Reading an Interface, Swap by Swap: A Minibinder on a Putative Toxin

The target is the toxin component of a putative toxin-antitoxin system from Atopobium deltae; the sequence may be one domain of it.

Target sequence: MSRQAIRDLTKTLRSYMGVSDNQKFPVMKFLEFVMPKIYEDFNYEILSKEEMKNKHGETYPNKRIIHLRQDVYEGACNGNGRDLYTVAHEIGHFFMHAGDYSFARRAQEEFPVYENSEWQADVFAAELLMPYTEIKNMRPADVSRIYGVSPTAAQVQCRIVNK

Starting binder: SKEKVELIKKYIKKFKKQKFKDKEEMIKVAKKYASEVLPDVDFENMSLEDLIDYLMGGSADAYPEDYEDLESLEEVLSKGMMYLLFELKDEL

Backbone model:
């Protein structure tokens, strides 16, 4: 998916939640209460560091399962911007990276499919949390404060949007 | 530009085949390749953290534990250059 297609998807999700572009997206409310209502068989699971090791999150779109490492889940619940970004990244995999699409995509591309899907999930997280239309001409510090994202995530998104 | 896309593709392939004796050499080469693709960006004066943040588009895949050793650093820097490739292709 292109950046513009991902922007259209994230705008659709914000609109579905009744969240305007000047408001924080309620990531944990969406994950815990909204996704199970849309997808009856959707579940998220909180796993230990021993179980997940270096993986902060993992998504199985075809099984409709998201795994979150316990420290990432707890940090996101406490408003940690980096952990909220990680949760949004996994939600991106859920909506964009179902199995048969990934195979067809790999067969057509000259570059690694895994890194492309990770890039798309990071674009999804950034666009969901920091809508490009509102943050244009905003200072990164204000974006970080208003949208509850890390200073680094705000700096990068502002750079991309203001190209 | 199409020229930058082809250049970064070349450097990704070269970087993945290269053998590095230590992290310092690897970071220096990654900065050199990024600088040749984006000459207006001062990669040479970036910390490692700033370099990874610039290339990877944020904090989601750049927790400090993800690049503590030589092998994991190579993976993160390679992924970062691929992010630069995907960004440049998206601008076309």
């Amino acid at each position: 998916m292109s950046r513009q297609a991902i922007r259209d998807l994230t705008k659709t999700l914000r609109s579905y939640m009744g969240v305007s572009d000047n408001q924080k997206f309620p990531v944990m409310k969406f994950l815990e209460f909204v996704m199970p209502k849309i997808y009856e068989d959707f579940n998220y699971e909180i796993l230990s560091k021993e179980e997940m090791k270096n993986k902060h999150g993992e998504t199985y779109p075809n099984k409709r399962i998201i795994h979150l490492r316990q420290d990432v889940y707890e940090g996101a619940c406490n408003g940690n911007g980096r952990d909220l970004y990680t949760v949004a990244h996994e939600i991106g995999h859920f909506f964009m990276h179902a199995g048969d699409y990934s195979f067809a995509r790999r067969a057509q591309e000259e570059f690694p499919v895994y890194e492309n899907s990770e890039w798309q999930a990071d674009v999804f997280a950034a666009e969901l949390l920091m809508p490009y239309t509102e943050i244009k001409n905003m200072r990164p510090a204000d974006v970080s404060r208003i949208y509850g994202v890390s200073p680094t995530a705000a700096q990068v998104q502002c750079r991309i949007v203001n190209k | 530009s199409k020229e930058k896309v082809e250049l970064i593709k070349k450097y990704i392939k070269k970087f993945k085949k290269q053998k590095f004796k230590d992290k310092e050499e690897m970071i220096k080469v990654a900065k050199k390749y990024a600088s040749e693709v984006l000459p207006d960006v001062d990669f040479e004066n970036m910390s490692l953290e700033d370099l990874i943040d610039y290339l990877m588009g944020g904090s989601a895949d750049a927790y400090p534990e993800d690049y503590e050793d030589l092998e994991s650093l190579e993976e993160v820097l390679s992924k970062g250059m691929m992010y630069l490739l995907f960004e440049l292709k998206d601008e076309l």

Every structure and outcome below is a computer model's opinion of the interface, not a laboratory measurement.

Could Asp61Ala, in a binder loop, together with Glu87Pro, in the binder's helix 4, give the binder a tighter hold on the target? No, the predicted hold is far looser, and the starting design remains the current lead. Asp61 has no lasting contact to lose, while Glu87 forms a salt bridge with the target's Arg3. With both swaps in place, the model can no longer place the binder reliably. Proline fits poorly within a helix, which may be part of the trouble, but the pair can't be separated.

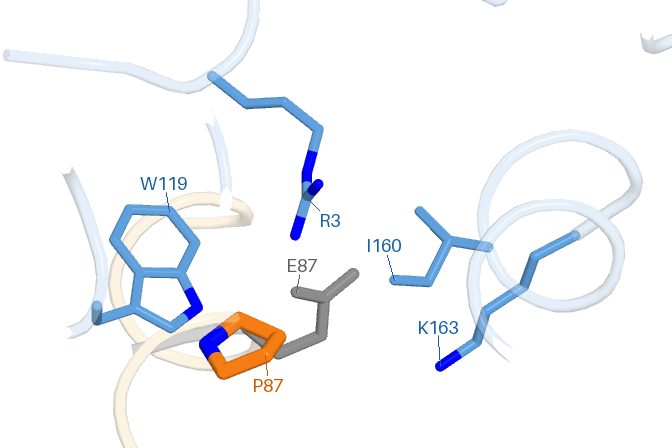
Glu87Pro beside the target's Arg3, Trp119, Ile160 and Lys163, with the old side chain gray, the new one orange and the target's residues blue. These views use one predicted model apiece and draw its polar contacts as dashes; the discussion ignores those that don't recur across predictions.

Does pairing Asp61Ser, in the loop, with Met82Phe, in helix 4, confer improved recognition of the target? Yes, predicted recognition improves, and this pair becomes the current lead. Residue 82 rests against the target's Pro112 and Glu115 both before and after, and Ser61 is as idle as Asp61 was. Phe86 now also reaches Pro112, though a few contacts elsewhere disappear, including a salt bridge from Lys9 to the target's Glu110. A broad aromatic ring may simply cover this patch better than methionine does.

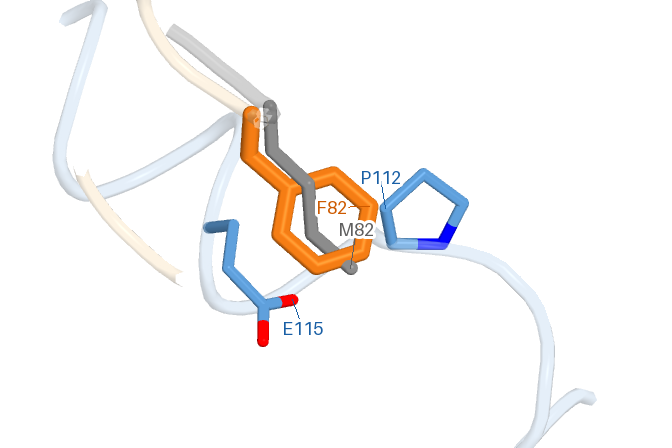
Met82Phe beside the target's Pro112 and Glu115.

If Phe82Asn and Glu87Thr, both in helix 4, were adopted, would they be worth keeping for binding purposes? No, predicted binding declines with them, and the current lead stays. Phe82 gives up its contact with the target's Pro112, and Asn82 hydrogen-bonds to Glu115 instead. Glu87 loses its salt bridge with the target's Arg3; Thr87 keeps a hydrogen bond to Trp119 and touches Ile160. New salt bridges from Asp40 and Glu49 to target arginines don't make up for it. Lost greasy surface and lost charge are both plausible reasons.

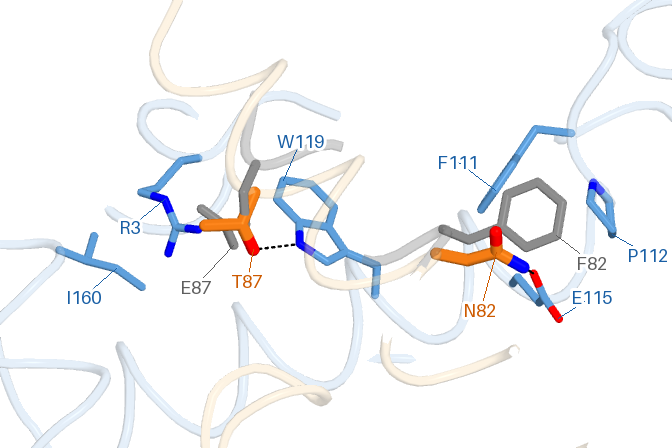
Phe82Asn and Glu87Thr beside the target's Arg3, Phe111, Pro112, Glu115, Trp119 and Ile160.

Could Glu65Lys, in the loop, give the binder a tighter hold on the target? No, a looser hold is predicted, so the swap is dropped. Glu65 hydrogen-bonds to the target's His56 and forms a salt bridge with its Arg69. Lys65 makes no lasting contact. The likely reason is charge: lysine and arginine are both positive, so attraction gives way to repulsion.

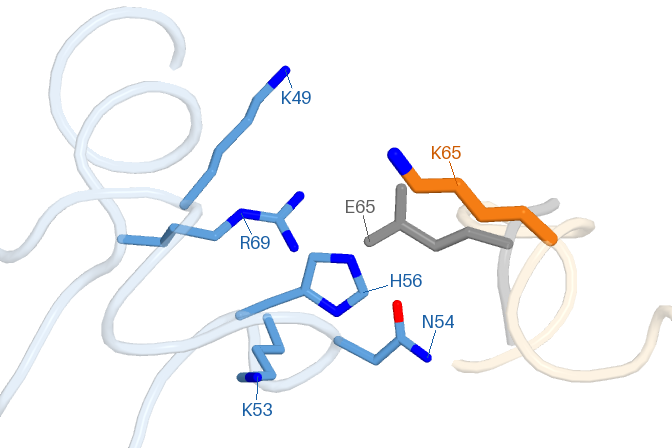
Glu65Lys beside the target's Lys49, Lys53, Asn54, His56 and Arg69.

Does Glu87Thr, now on its own in helix 4, confer improved recognition of the target? No, predicted recognition worsens, and the current lead holds. Glu87 pairs with the target's Arg3 and both hydrogen-bonds to and rests on Trp119; Thr87 only grazes the two. Asp90 gains a hydrogen bond to Arg3's backbone, but that isn't enough. Threonine is shorter and uncharged, which probably explains the loss.

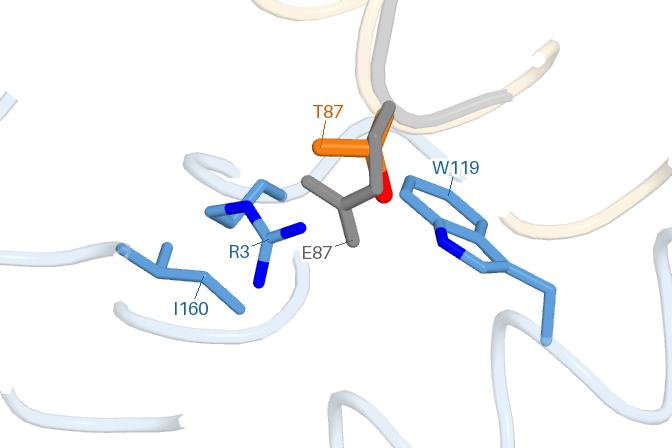
Glu87Thr beside the target's Arg3, Trp119 and Ile160.

If Glu65Asp, in the loop, and Tyr83Lys, in helix 4, were adopted, would they be worth keeping for binding purposes? No, predicted binding falls off badly, and the lead is unchanged. Asp65 keeps the salt bridge with the target's Arg69 and adds one with Lys49, but loses His56. Tyr83's side chain hydrogen-bonds to the backbone of the target's Glu118 and Trp119 and to Asp122. Lys83 keeps a salt bridge with Asp122 but loses Trp119. The missing aromatic ring is a reasonable suspect, though the round doesn't isolate it.

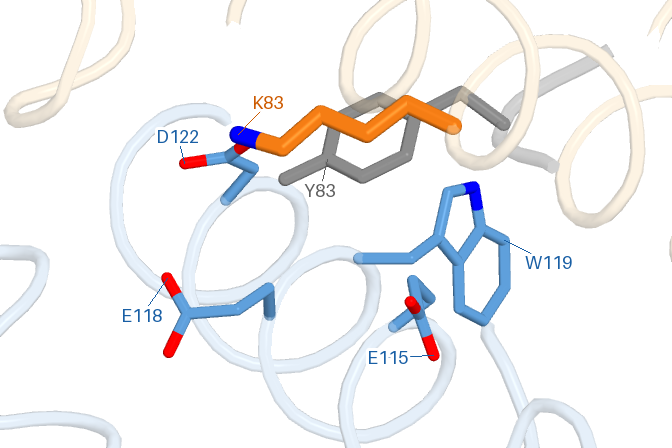
Tyr83Lys beside the target's Glu115, Glu118, Trp119 and Asp122.

Could Tyr54Glu, in helix 3, and Phe86Val, in helix 4, give the binder a tighter hold on the target? No, the predicted hold is much looser, and the lead remains. Glu54 gains a salt bridge with the target's Arg159, where Tyr54 had rested and bonded through its backbone. Phe86 spans the target's Pro112, Glu115, Asn116 and Trp119; Val86 reaches only Trp119. Valine's smaller size may leave this area poorly filled, even with a new charge pair nearby.

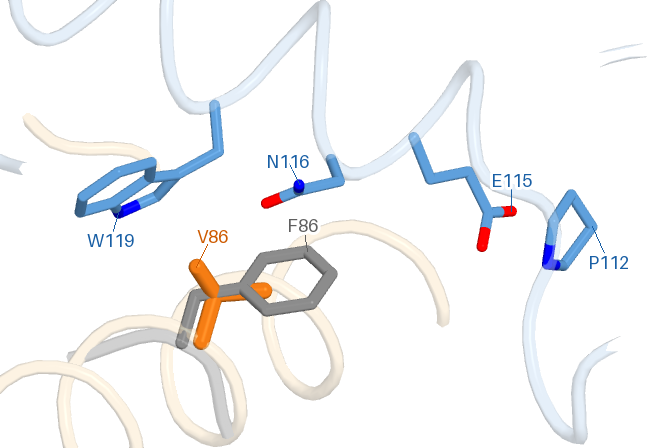
Phe86Val beside the target's Pro112, Glu115, Asn116 and Trp119.

Does combining Tyr63Asn, in the loop, with Glu91Ser, in helix 4, confer improved recognition of the target? No, predicted recognition worsens sharply, and neither swap is carried forward. Tyr63 touches the target's His56 and Arg82 and hydrogen-bonds to Asp83 and Thr86; Asn63 keeps only His56. Glu91's salt bridge with the target's Lys163 vanishes, since serine carries no charge. Either loss could matter, and the round can't say which matters more.

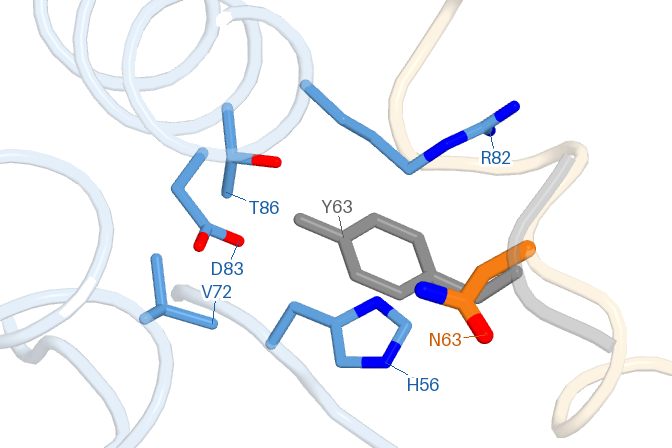
Tyr63Asn beside the target's His56, Val72, Arg82, Asp83 and Thr86.

If Glu65Phe, in the loop, and Phe86Met, in helix 4, were adopted, would they be worth keeping for binding purposes? No, predicted binding declines severely, and the lead stands. Phe65 loses both His56 and Arg69 on the target, with only a faint touch on Asn54. Met86 keeps Trp119 but not Pro112, Glu115 or Asn116. The whole binder also shifts in the model, so blame is hard to assign, though an uncharged ring can't replace Glu65's salt bridge.

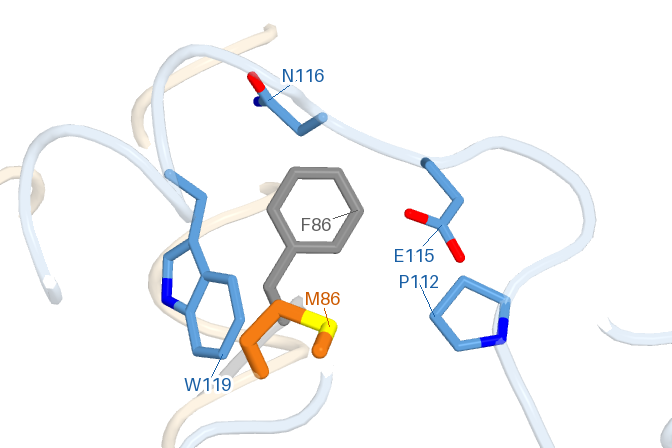
Phe86Met beside the target's Pro112, Glu115, Asn116 and Trp119.

Could Ser61Gln, in the loop, give the binder a tighter hold on the target? No, a looser hold is predicted, and Ser61 stays. Ser61 makes no lasting contact, and Gln61 adds only a glancing one with the target's Glu118. The contacts don't explain the decline.

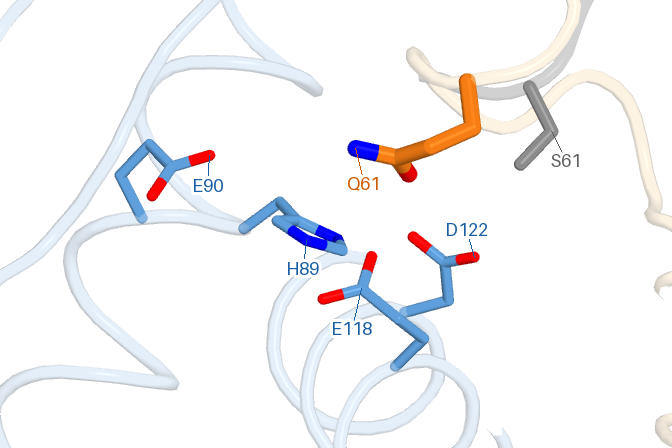
Ser61Gln beside the target's His89, Glu90, Glu118 and Asp122.

Does Gly57Leu, in the loop, with Ser78Thr, in helix 4, confer improved recognition of the target? Yes, predicted recognition improves, and the pair joins the current lead. Gly57 only brushes the target's Thr152 and Val156. Leu57 settles against Asp122, Val123 and Val156, and its backbone hydrogen-bonds to Tyr85. Residue 78 is without a lasting contact either way. Tyr54 loses its hold on the target's Arg159, while Asp40 gains a salt bridge there. Leucine's greasy side chain beside two valines is the likeliest benefit.

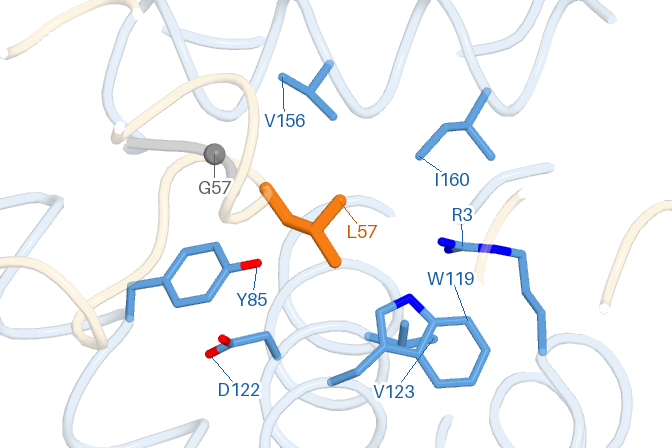
Gly57Leu beside the target's Arg3, Tyr85, Trp119, Asp122, Val123, Val156 and Ile160.

If Tyr83Arg and Asp90Gly, both in helix 4, were adopted, would they be worth keeping for binding purposes? No, predicted binding drops heavily, and the lead is kept. Arg83 forms salt bridges with the target's Glu115, Glu118 and Asp122, yet loses tyrosine's hydrogen bonds to the backbone of Glu118 and Trp119. Gly90 has no side chain to replace Asp90's contacts with Arg3 and Trp119. Extra charge pairs evidently don't offset the combined losses.

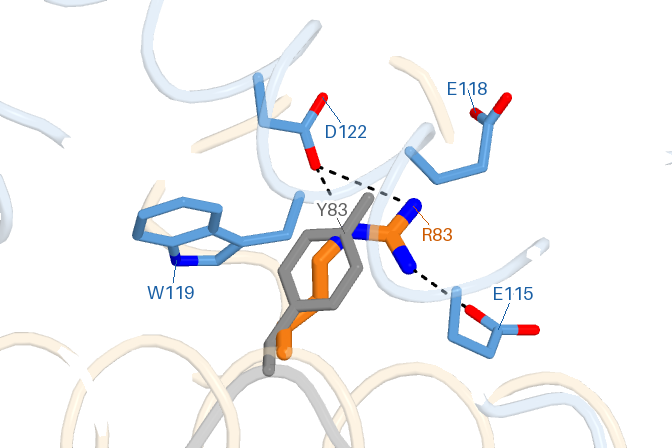
Tyr83Arg beside the target's Glu115, Glu118, Trp119 and Asp122.

Could Glu49Thr, in helix 3, and Asp90Glu, in helix 4, give the binder a tighter hold on the target? No, the predicted hold stays similar, and the lead doesn't change. Thr49 loses a salt bridge with the target's Arg82. Glu90 keeps the hydrogen bond to Arg3's backbone and the contact with Trp119, and adds Ser2. Glutamate has the same charge as aspartate and is slightly longer, which fits the small effect.

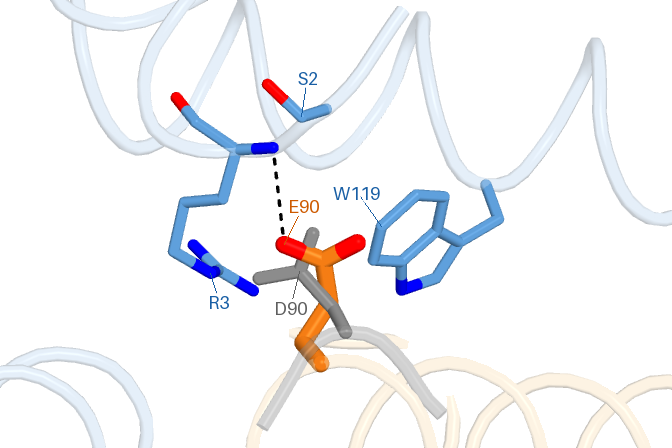
Asp90Glu beside the target's Ser2, Arg3 and Trp119.

Does Asp50Ser, in helix 3, with Phe86Gly, in helix 4, confer improved recognition of the target? No, predicted recognition is far worse, and the lead survives. Asp50 has only a slight touch on the target's Thr152 to lose. Phe86 covers Pro112, Glu115, Asn116 and Trp119, whereas Gly86 merely grazes Phe111 and Trp119. Removing so large a ring probably leaves a gap, despite Lys9's new salt bridge with the target's Glu110.

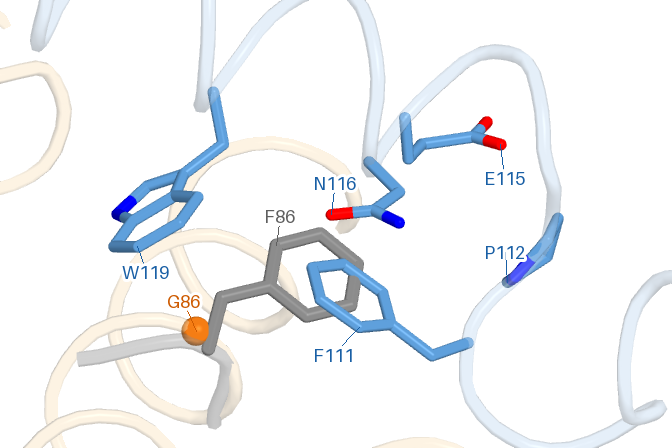
Phe86Gly beside the target's Phe111, Pro112, Glu115, Asn116 and Trp119.

If Leu38Val, in a loop, and Asp50Asn, in helix 3, were adopted, would they be worth keeping for binding purposes? Not especially; predicted binding barely changes, and the lead stays put. Val38 touches the target's Arg159 more lightly than Leu38 does, and Asn50 loses a contact with Thr152 that was already slight. Both swaps are modest in size, and little was at stake.

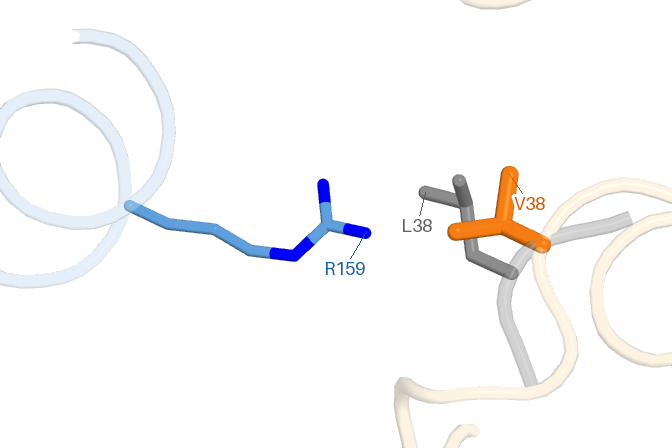
Leu38Val beside the target's Arg159.

Could Tyr63Glu, in the loop, give the binder a tighter hold on the target? Yes, a tighter hold is predicted, and the swap enters the current lead. Tyr63's contacts with the target's Arg82, Asp83 and Thr86 go. Glu63 instead hydrogen-bonds to His56 and forms a salt bridge with Arg69. Elsewhere, Glu87 now pairs with the target's Arg159 and Lys163. Negative charge suits this basic patch, which probably accounts for the gain.

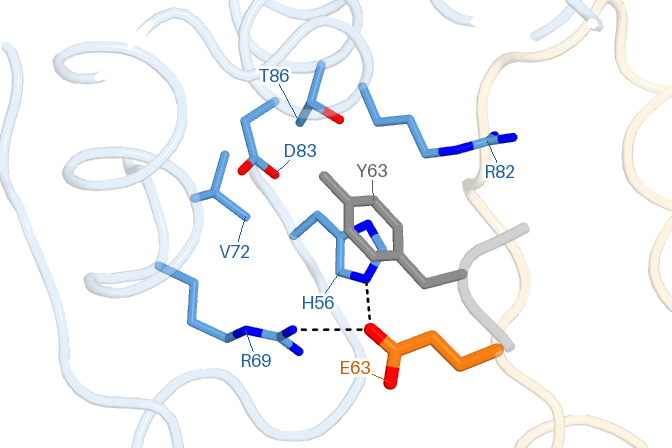
Tyr63Glu beside the target's His56, Arg69, Val72, Arg82, Asp83 and Thr86.

Does Glu63Asp, at the same loop position, confer improved recognition of the target? No; predicted recognition is essentially unaffected, and Glu63 stays. Asp63 keeps both the hydrogen bond to the target's His56 and the salt bridge with Arg69, though Glu87 loses its pairing with Lys163. The retained negative charge is the likely reason so little changes.

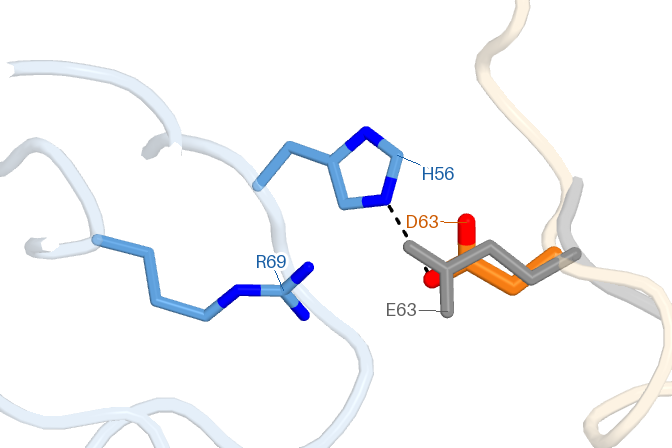
Glu63Asp beside the target's His56 and Arg69.

If Tyr83Met and Glu87Gln, both in helix 4, were adopted, would they be worth keeping for binding purposes? No, predicted binding declines steeply, and the lead isn't replaced. Met83 still rests on the target's Glu118 and Trp119 but makes none of tyrosine's hydrogen bonds. Gln87 trades salt bridges with Arg159 and Lys163 for hydrogen bonds to Arg3 and Trp119. Lost polarity at 83 and lost charge at 87 may both contribute.

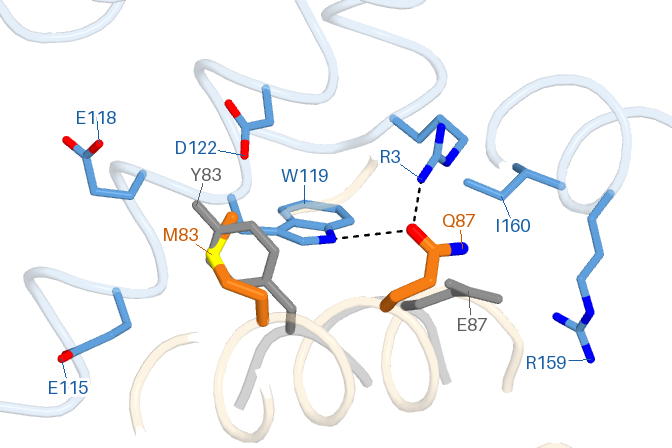
Tyr83Met and Glu87Gln beside the target's Arg3, Glu115, Glu118, Trp119, Asp122, Arg159 and Ile160.

The best design overall is therefore the starting binder with Gly57Leu, Asp61Ser, Tyr63Glu, Ser78Thr and Met82Phe, predicted to be far better than the start.

Final binder: SKEKVELIKKYIKKFKKQKFKDKEEMIKVAKKYASEVLPDVDFENMSLEDLIDYLMLGSASAEPEDYEDLESLEEVLTKGMFYLLFELKDEL

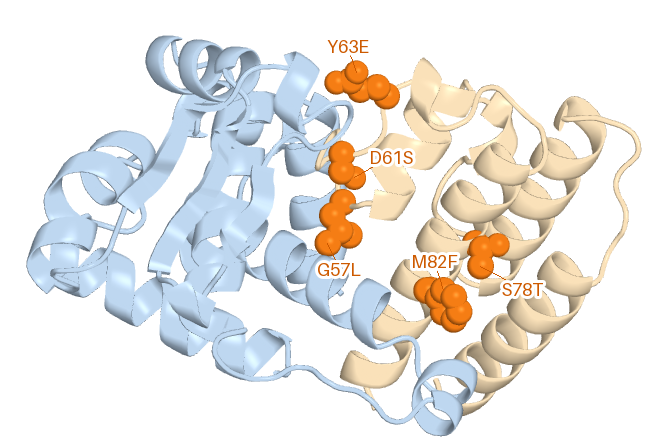
The whole final complex, target pale blue and binder pale orange, with the side chains that differ from the start as orange spheres.

What does this target want from a binder? The predictions favor a helix 4 that presents aromatic rings at 82, 83 and 86. Phe86 covers Pro112 to Trp119, and valine, methionine and glycine all accompany large losses. Tyr83 offers both a ring and hydrogen bonds; lysine, arginine and methionine all fare badly there. Those swaps always came with a partner, so their exact cost is uncertain, as is Phe82's share of its gain.

Negative charge is favored where the target is basic. Glu87 is best left acidic: threonine alone weakens the prediction. Position 90 accepts aspartate or glutamate, and position 63 takes either acid about equally well. Glu65 shouldn't become lysine, at least in the early lead where that was tried. Glu91 pairs with Lys163, though its value was never isolated.

At 57, leucine appears to suit the target's valines, with slight doubt because Ser78Thr came along. Position 61 does better with small serine than with glutamine, for reasons the contacts don't show. Above all, avoid trading the helix 4 rings for new charge pairs, and avoid putting positive or neutral side chains where an acid meets the target's arginines and lysines.